# Step-by-step redesign of a 67-residue minibinder against a mycobacterial DUF7676 family protein

The target is a DUF7676 family protein from Mycobacteriales, and the sequence shown may be only one domain of it.

Target sequence: MTVVFDPENYWNDMWFGLLIEGSALEVAAPNAPKKIGMYDGYITVDFGRWHFPLCIGEHTASGPELGRIRRCGRAELYRRIGRDDTVTSWGLRMFNGRDEQMLTIMLPPRSSPTPNS
Starting binder: QTREEVVARFLIEVDADGNPVARPDPDDETKYPVTLDVTPSDAVLEIVFIDPATGELRIIRLRFRNN

A model of the two together, with the target as the first chain:
Amino acid sequence: MTVVFDPENYWNDMWFGLLIEGSALEVAAPNAPKKIGMYDGYITVDFGRWHFPLCIGEHTASGPELGRIRRCGRAELYRRIGRDDTVTSWGLRMFNGRDEQMLTIMLPPRSSPTPNS
Amino acid sequence: QTREEVVARFLIEVDADGNPVARPDPDDETKYPVTLDVTPSDAVLEIVFIDPATGELRIIRLRFRNN
Repeated sequence: MTVVFDPENYWNDMWFGLLIEGSALEVAAPNAPKKIGMYDGYITVDFGRWHFPLCIGEHTASGPELGRIRRCGRAELYRRIGRDDTVTSWGLRMFNGRDEQMLTIMLPPRSSPTPNS
Repeated sequence: QTREEVVARFLIEVDADGNPVARPDPDDETKYPVTLDVTPSDAVLEIVFIDPATGELRIIRLRFRNN
């Protein structure tokens, strides 16, 4: 079974977070990205008024050790489960080379035509 | 009360071209496969896993396109 977000219909429901112990910044996608590009290991998602760079590839401009530290090295897919045992949201939590939390992509639940039984 | 459940853990490494490659964390006791694909001009975040409650394959696909 495939669950696919329609980017034109789901941008307003997608959130991006920098979430650390004791603090959080959570920003809704304002529109579809105007540009996505990769440079020196950083993917940049550009919405126009703001963008976020995220280091997920090989980053060499600052030397190999800092490149390893900055780069996402580990991730977790998680879900939130409500009191009635239904999934209320999904998230992809990323961690850098020091195992510090980086960007989290927060996904609302959605209905889909589910073929399973 | 509401709760949070980690469904999958994976490592992100780089291939010979410097692009990210995700693979299941070998220490992950949840044992759910997850993939993440990114290209310079078309980012596709695809999360493929087996739902632990149902045993069924699920695919969450987000596509960010130029244009």

The structures and the changes in binding described here all come from computational models; none was measured in an experiment.

1. The starting design was the first template. The mutations were p.Arg3Phe and p.Val6Tyr, both on the binder's first strand. Arg3 paired backbone to backbone with the target's Ile81, packed against it and formed a salt bridge with the target's Asp85. Val6 packed on the target's Glu76. The result was a large predicted loss of binding, and the starting design remained the template. The model could not place this variant reliably, so its contacts cannot be compared. Phe cannot replace the salt bridge to Asp85, which may have contributed, but the two mutations were not separated.

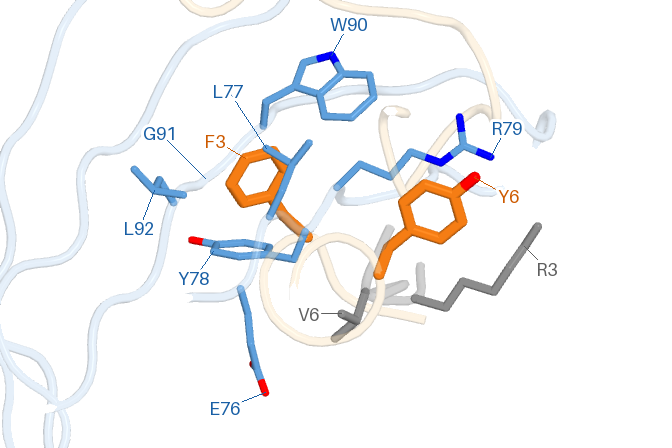
p.Arg3Phe and p.Val6Tyr, with the variant laid onto the earlier design's pose: old side chains gray, new ones orange, and target residues, including Glu76 and Leu77, blue. Throughout, dashed lines are the polar contacts of just the one model drawn; the discussion ignores those that don't recur across predictions.

2. Three mutations came next: p.Gln1Gly, p.Leu11Ala and p.Asn66Val. All three residues sat at the margins: Gln1 grazed the target's Arg83, Leu11 its Gly73 and Arg74, and Asn66 its Ile36. Predicted binding was essentially unchanged, and the template stayed as it was. Gly1 and Ala11 still made only glancing contact, while Val66 had no lasting contact. Side chains that contribute little can probably be trimmed at little cost.

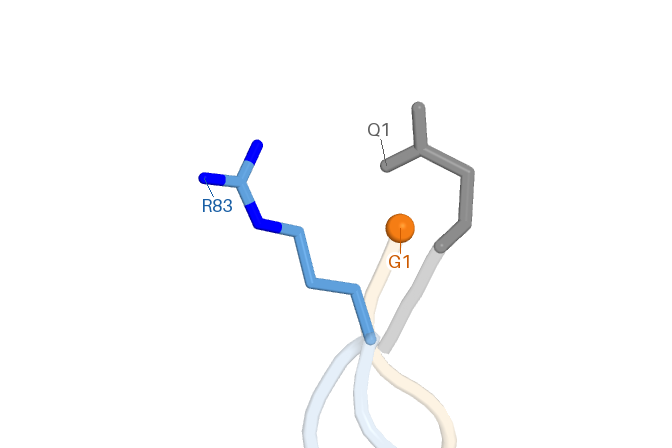
p.Gln1Gly, beside the target's Arg83.

3. This step combined p.Thr2Asp, p.Tyr32Val and p.Pro40Gly. Thr2, in the loop before the first strand, brushed the target's Ile81, Gly82 and Arg83; Tyr32 and Pro40 had no lasting contact with the target. Predicted binding was stronger, and the triple mutant became the template. Asp2 packed on the target's Arg80 and Ile81 and hydrogen-bonded to its Thr88, while Val32 stayed clear of the target and Gly40 only grazed Ile36. An acidic, polar side chain plausibly suits this arginine-rich edge, although the other two mutations were not tested apart from it.

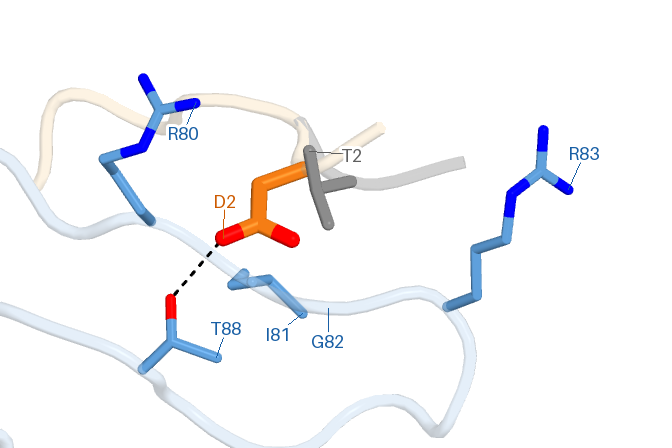
p.Thr2Asp, with the target's Arg80, Ile81, Gly82, Arg83 and Thr88.

4. The mutations were p.Arg58Met, on the last strand, and p.Asn66Val, now tried in a different setting. Arg58 lay close to the target's Arg79, a like charge. The Asn66 side chain hydrogen-bonded to the backbone of the target's Ile36. The variant was more likely to bind, by the model, and replaced the template. Met58 packed on the target's Val4 and Trp90, and Val66 on its Lys34, Lys35 and Ile36. Removing a repulsive charge and adding nonpolar contact could both have helped; the pair does not show which mattered more.

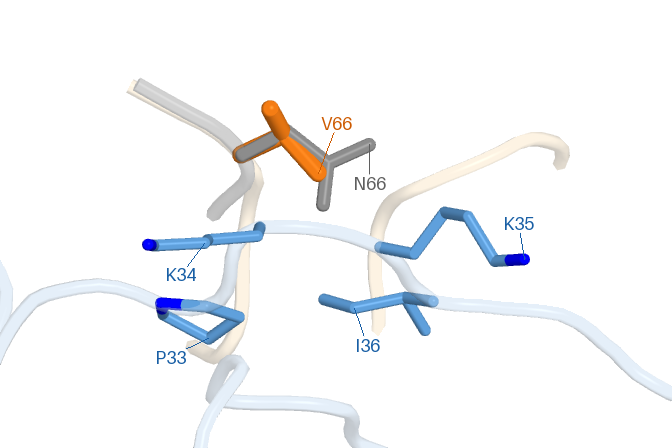
p.Asn66Val, with the target's Pro33, Lys34, Lys35 and Ile36.

5. Here p.Ala8Met was joined by p.Ile47Val. Ala8 paired through its backbone with the target's Leu77, and Ile47 packed on that same leucine. Predicted binding was weaker, so the template was kept. Both new residues retained those contacts, but the binder's Leu57 lost its packing on the target's Met1 and its backbone pairing with Thr2. Why changes at positions 8 and 47 should disturb position 57 is not clear from the contacts.

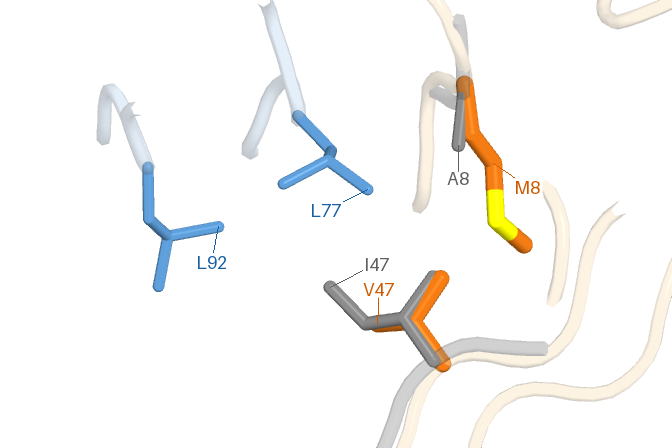
p.Ala8Met and p.Ile47Val, with the target's Leu77 and Leu92.

6. The mutations were p.Val7Ile and p.Leu57Asn. Val7 paired through its backbone with the target's Leu77 and packed on its Arg79; Leu57 packed on Met1 and paired with the backbone of Thr2. The model gave a predicted gain, and this variant became the template. Ile7 kept the earlier contacts and also packed on Leu77, while Asn57 kept both of its own. The slightly larger nonpolar side chain at position 7 probably covers more of the leucine, though the contribution of Asn57 remains unknown.

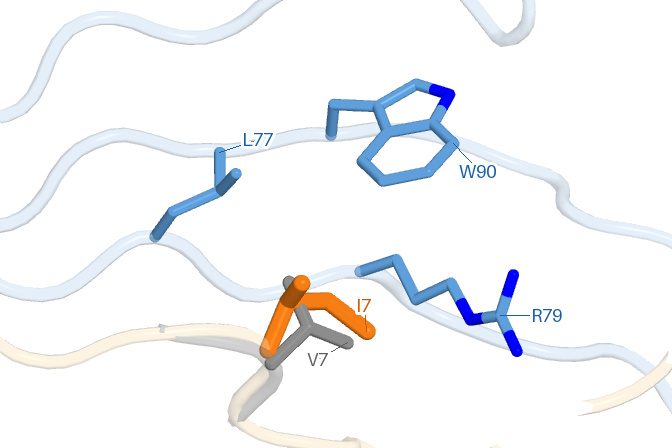
p.Val7Ile, with the target's Leu77, Arg79 and Trp90.

7. Next came p.Pro20Val and p.Thr39Asp. Pro20 packed on the target's Met38 and Ile56, whereas Thr39 had no lasting contact. There was no real change in predicted binding, and the template stood. Val20 held on to Ile56 but lost Met38, and Asp39 also stayed clear of the target. The binder's Gly18 lost its backbone pairing with the target's Glu58, too. Exchanging one small nonpolar side chain for another may explain part of the tolerance; the contacts do not explain why the lost pairing cost so little.

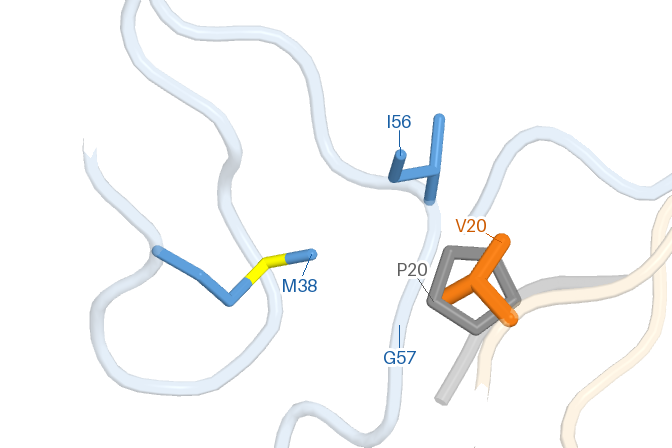
p.Pro20Val, with the target's Met38, Ile56 and Gly57.

8. The mutations were p.Asp2Arg and p.Ile12Asn. Asp2 packed on the target's Ile81 and hydrogen-bonded to Thr88. Ile12 packed on Cys72 and Gly73, paired with the backbone of Gly73, and made a hydrogen bond from its own backbone to Arg71. Predicted binding fell sharply, and the template was retained. Arg2 merely grazed Ile81, Gly82 and Arg83. The Asn12 side chain hydrogen-bonded to the backbones of Ile56 and Cys72, but the bond to Arg71 and the packing on Gly73 were gone. A positive charge beside the target's arginines is a likely problem, yet either mutation could be responsible.

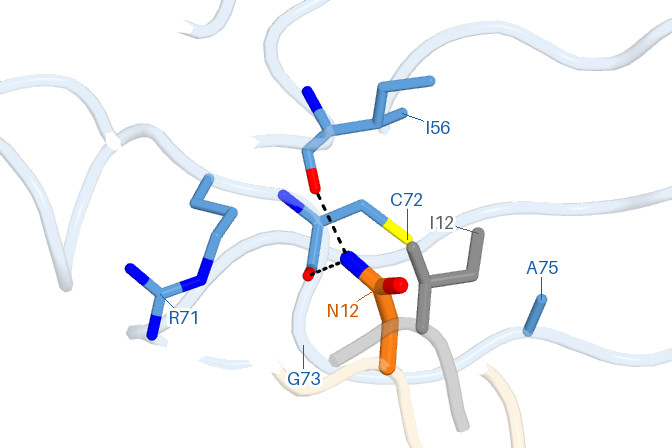
p.Ile12Asn, with the target's Ile56, Arg71, Cys72, Gly73 and Ala75.

9. Three acidic residues were replaced together: p.Asp2Val, p.Glu4Met and p.Glu13Arg. Asp2 made the contacts just described, Glu4 packed on the target's Tyr78 and formed a salt bridge with Arg93, and Glu13 grazed Arg71. The variant was much less likely to bind, by the model, and was not carried forward. Val2 only brushed Ile81 and Gly82, and Met4 kept Tyr78 but lost the salt bridge. The Arg13 side chain gained a hydrogen bond to the backbone of Gly73. Losing three negative charges near a basic surface is a plausible cause, with no way to divide the blame.

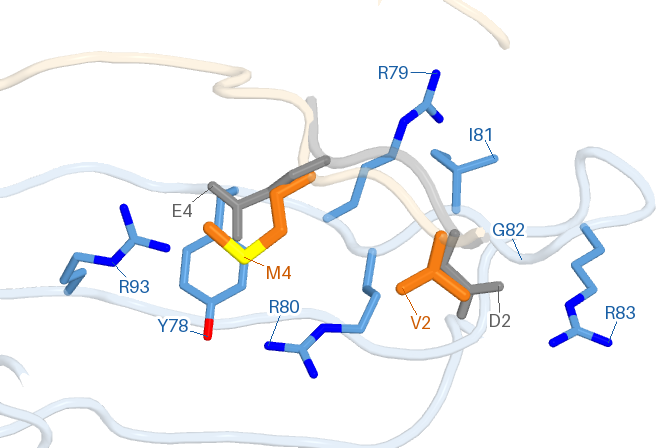
p.Glu4Met and p.Asp2Val, with target residues including Tyr78, Ile81 and Arg93.

10. This step paired p.Ala43Gly with p.Phe64Val. Ala43 grazed the target's Ile43. Phe64 sat among the target's Trp11, Met14, Phe16, Pro33 and Val45. A large predicted loss followed, and the template did not change. Val64 packed only on Ile36, giving up all five earlier partners, while Gly43 made only glancing contacts. Valine is probably too small to replace the aromatic ring in this greasy pocket, though Gly43 was not tested separately.

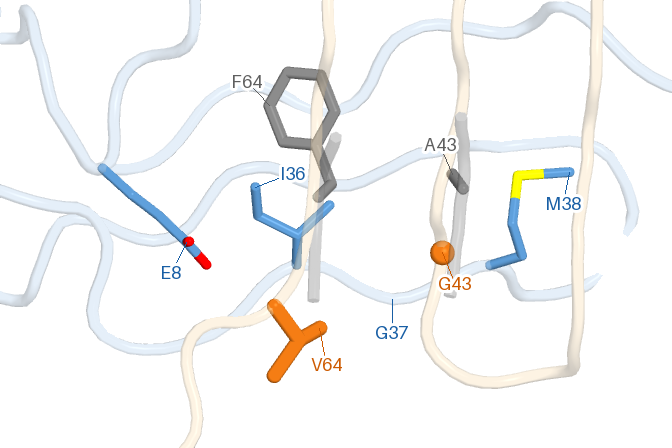
p.Phe64Val and p.Ala43Gly, with the old binder laid onto the new pose and the target's Glu8, Ile36, Gly37 and Met38 drawn.

11. The mutations were p.Asp2Tyr, p.Phe10Met and p.Pro52Tyr. Asp2 still had its contacts with Ile81 and Thr88; Phe10 packed on the target's Ala75 and paired with its backbone; Pro52 packed on Arg79. Predicted binding was far weaker, leaving the template in place. Tyr2 packed on Arg80 without the hydrogen bond to Thr88, Met10 kept only the backbone pairing, and Tyr52 had no lasting contact. The loss of Asp2's negative charge may have mattered, but three contact sites changed at once.

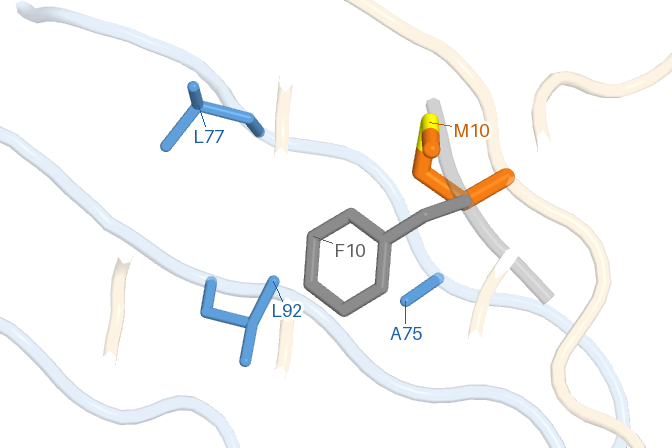
p.Phe10Met, with the target's Ala75, Leu77 and Leu92.

12. p.Pro20Val returned, this time with p.Ser41Asn. Pro20 packed on Met38 and Ile56, and Ser41 grazed Ile36. Predicted binding held about level, and the template was kept. Val20 again retained Ile56 and lost Met38, while Asn41 still only grazed Ile36. The binder's Val14 and Gly18 also lost contacts with the target's Glu58. As before, a nonpolar residue at position 20 seems to be enough.

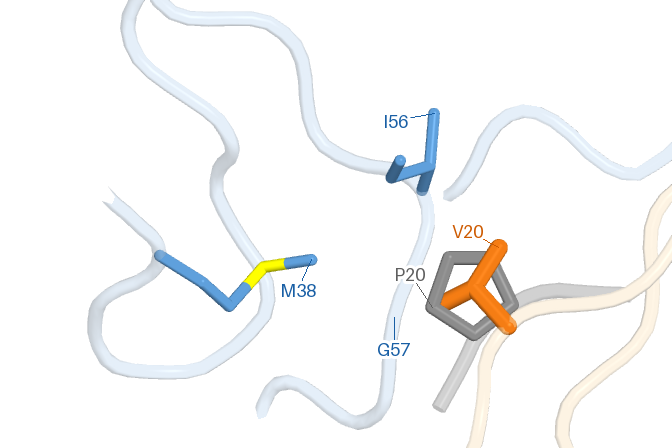
p.Pro20Val in this second combination, with the target's Met38, Ile56 and Gly57.

13. The mutations were p.Ala8Lys, p.Val14Ala and p.Asp51Val. Ala8 paired with the backbone of Leu77, Val14 packed on the target's Gly57, Glu58 and Arg71, and Asp51 formed a salt bridge with Arg79. The model predicted a severe loss, and the template remained. Lys8 kept its pairing, Ala14 touched only Glu58, and Val51 lost the salt bridge. The whole binder also shifted on the target. Less nonpolar surface at position 14 and a missing charge at position 51 could both contribute, but the shift prevents a clean assignment.

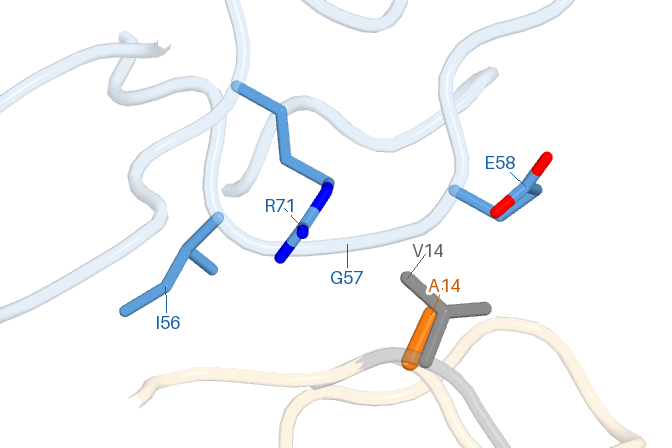
p.Val14Ala, with the target's Ile56, Gly57, Glu58 and Arg71.

14. Here p.Asp2Gln was combined with p.Met58Val. Asp2 packed on Ile81 and hydrogen-bonded to Thr88; Met58 packed on Val4 and Trp90. Predicted binding was nearly identical, so the template stayed. Gln2 kept the hydrogen bond but not the packing, and Val58 kept Trp90 but not Val4. Each replacement preserved the general character of the original contact, polar at position 2 and nonpolar at position 58, which may be why the pair was tolerated.

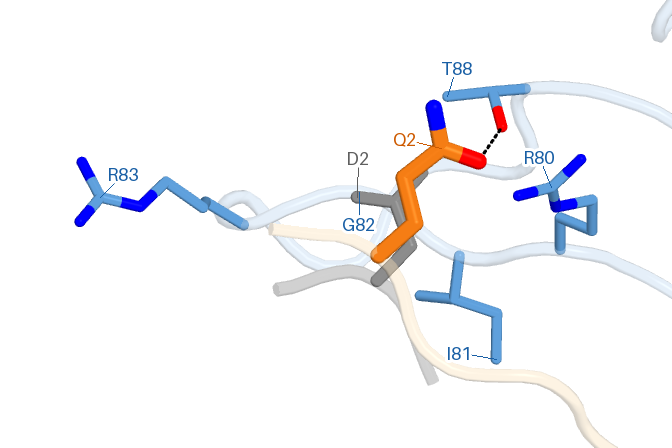
p.Asp2Gln, with the target's Arg80, Ile81, Gly82, Arg83 and Thr88.

15. The mutations were p.Glu4Tyr, p.Phe10Tyr and p.Glu56Asp. Glu4 packed on Tyr78 and bridged to Arg93, Phe10 packed on and paired with Ala75, and Glu56 packed on and hydrogen-bonded to Thr2. The model saw little difference, and the template was unchanged. Tyr4 lost the salt bridge but packed on both Tyr78 and Arg80; Tyr10 kept its backbone pairing; Asp56 moved its packing to Met1. Aromatic contact from Tyr4 may have offset the lost charge pair.

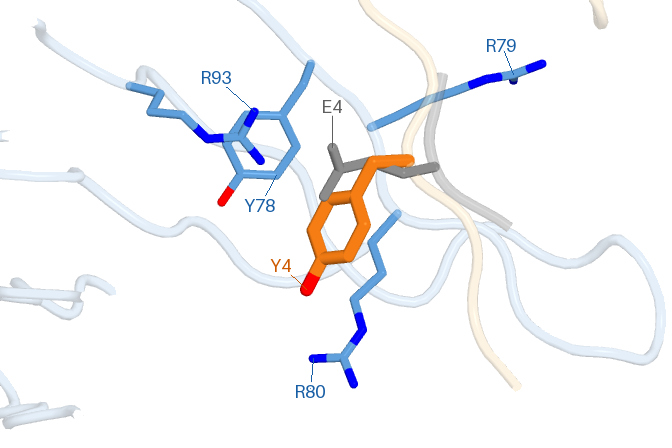
p.Glu4Tyr, with the target's Tyr78, Arg79, Arg80 and Arg93.

16. The mutations were p.Asp2Glu and p.Met58Gln, at residues whose contacts were the same as in step 14. Predicted binding was weaker, and the template was not replaced. Glu2 kept the hydrogen bond to Thr88 and packed on Arg80, Ile81 and Thr88, whereas Gln58 only grazed Trp90. The binder's Glu56 also lost its contacts with Thr2. A polar side chain facing Trp90 and Val4 is the likelier weakness, though the mutations were not separated.

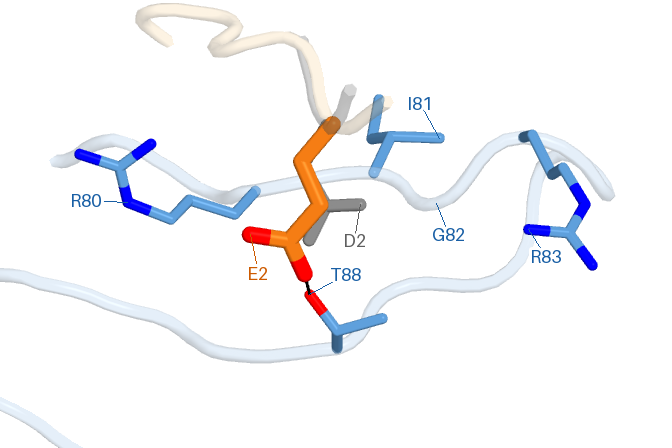
p.Asp2Glu, with the target's Arg80, Ile81, Gly82, Arg83 and Thr88.

The best design overall was the variant from step 6, with a large predicted gain over the starting binder. It carries p.Thr2Asp, p.Val7Ile, p.Tyr32Val, p.Pro40Gly, p.Leu57Asn, p.Arg58Met and p.Asn66Val.

Final binder: QDREEVIARFLIEVDADGNPVARPDPDDETKVPVTLDVTGSDAVLEIVFIDPATGENMIIRLRFRVN

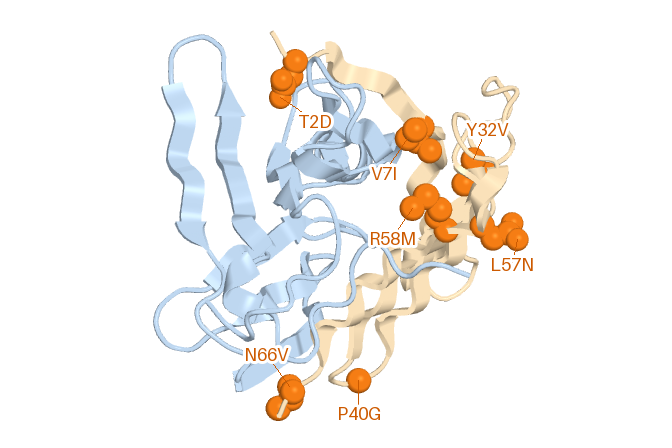
The whole final complex, with the target pale blue, the binder pale orange, and the side chains that differ from the start shown as orange spheres.

Taken together, the predictions favor a binder whose first strand, from Arg3 to Ile12, pairs with the target's 73–81 strand, and whose last strand, around Asn57 to Arg61, pairs with the target's first few residues. Position 7 wants a nonpolar side chain against Leu77 and Arg79, with Ile a reasonable choice. Position 64 appears to need a large aromatic for the pocket around Trp11, Met14 and Phe16; Val did poorly there, although in a double mutant.

Position 58 favors nonpolar residues against Trp90: Met and Val served, while Gln came with a loss. Position 20 accepted Val in place of Pro twice. At position 2, a side chain able to hydrogen-bond to Thr88 looks useful. Asp and Gln fared best, Glu kept the bond in a weaker pair, and Arg, Val and Tyr appeared only in combinations that fell sharply. Glu4 can bridge to Arg93, but Tyr was tolerated.

The predictions advise against adding positive charge near the target's arginines, stripping several acids from that edge at once, or shrinking side chains that fill nonpolar pockets. Because nearly every step combined mutations, these are preferences to test one at a time, not settled rules.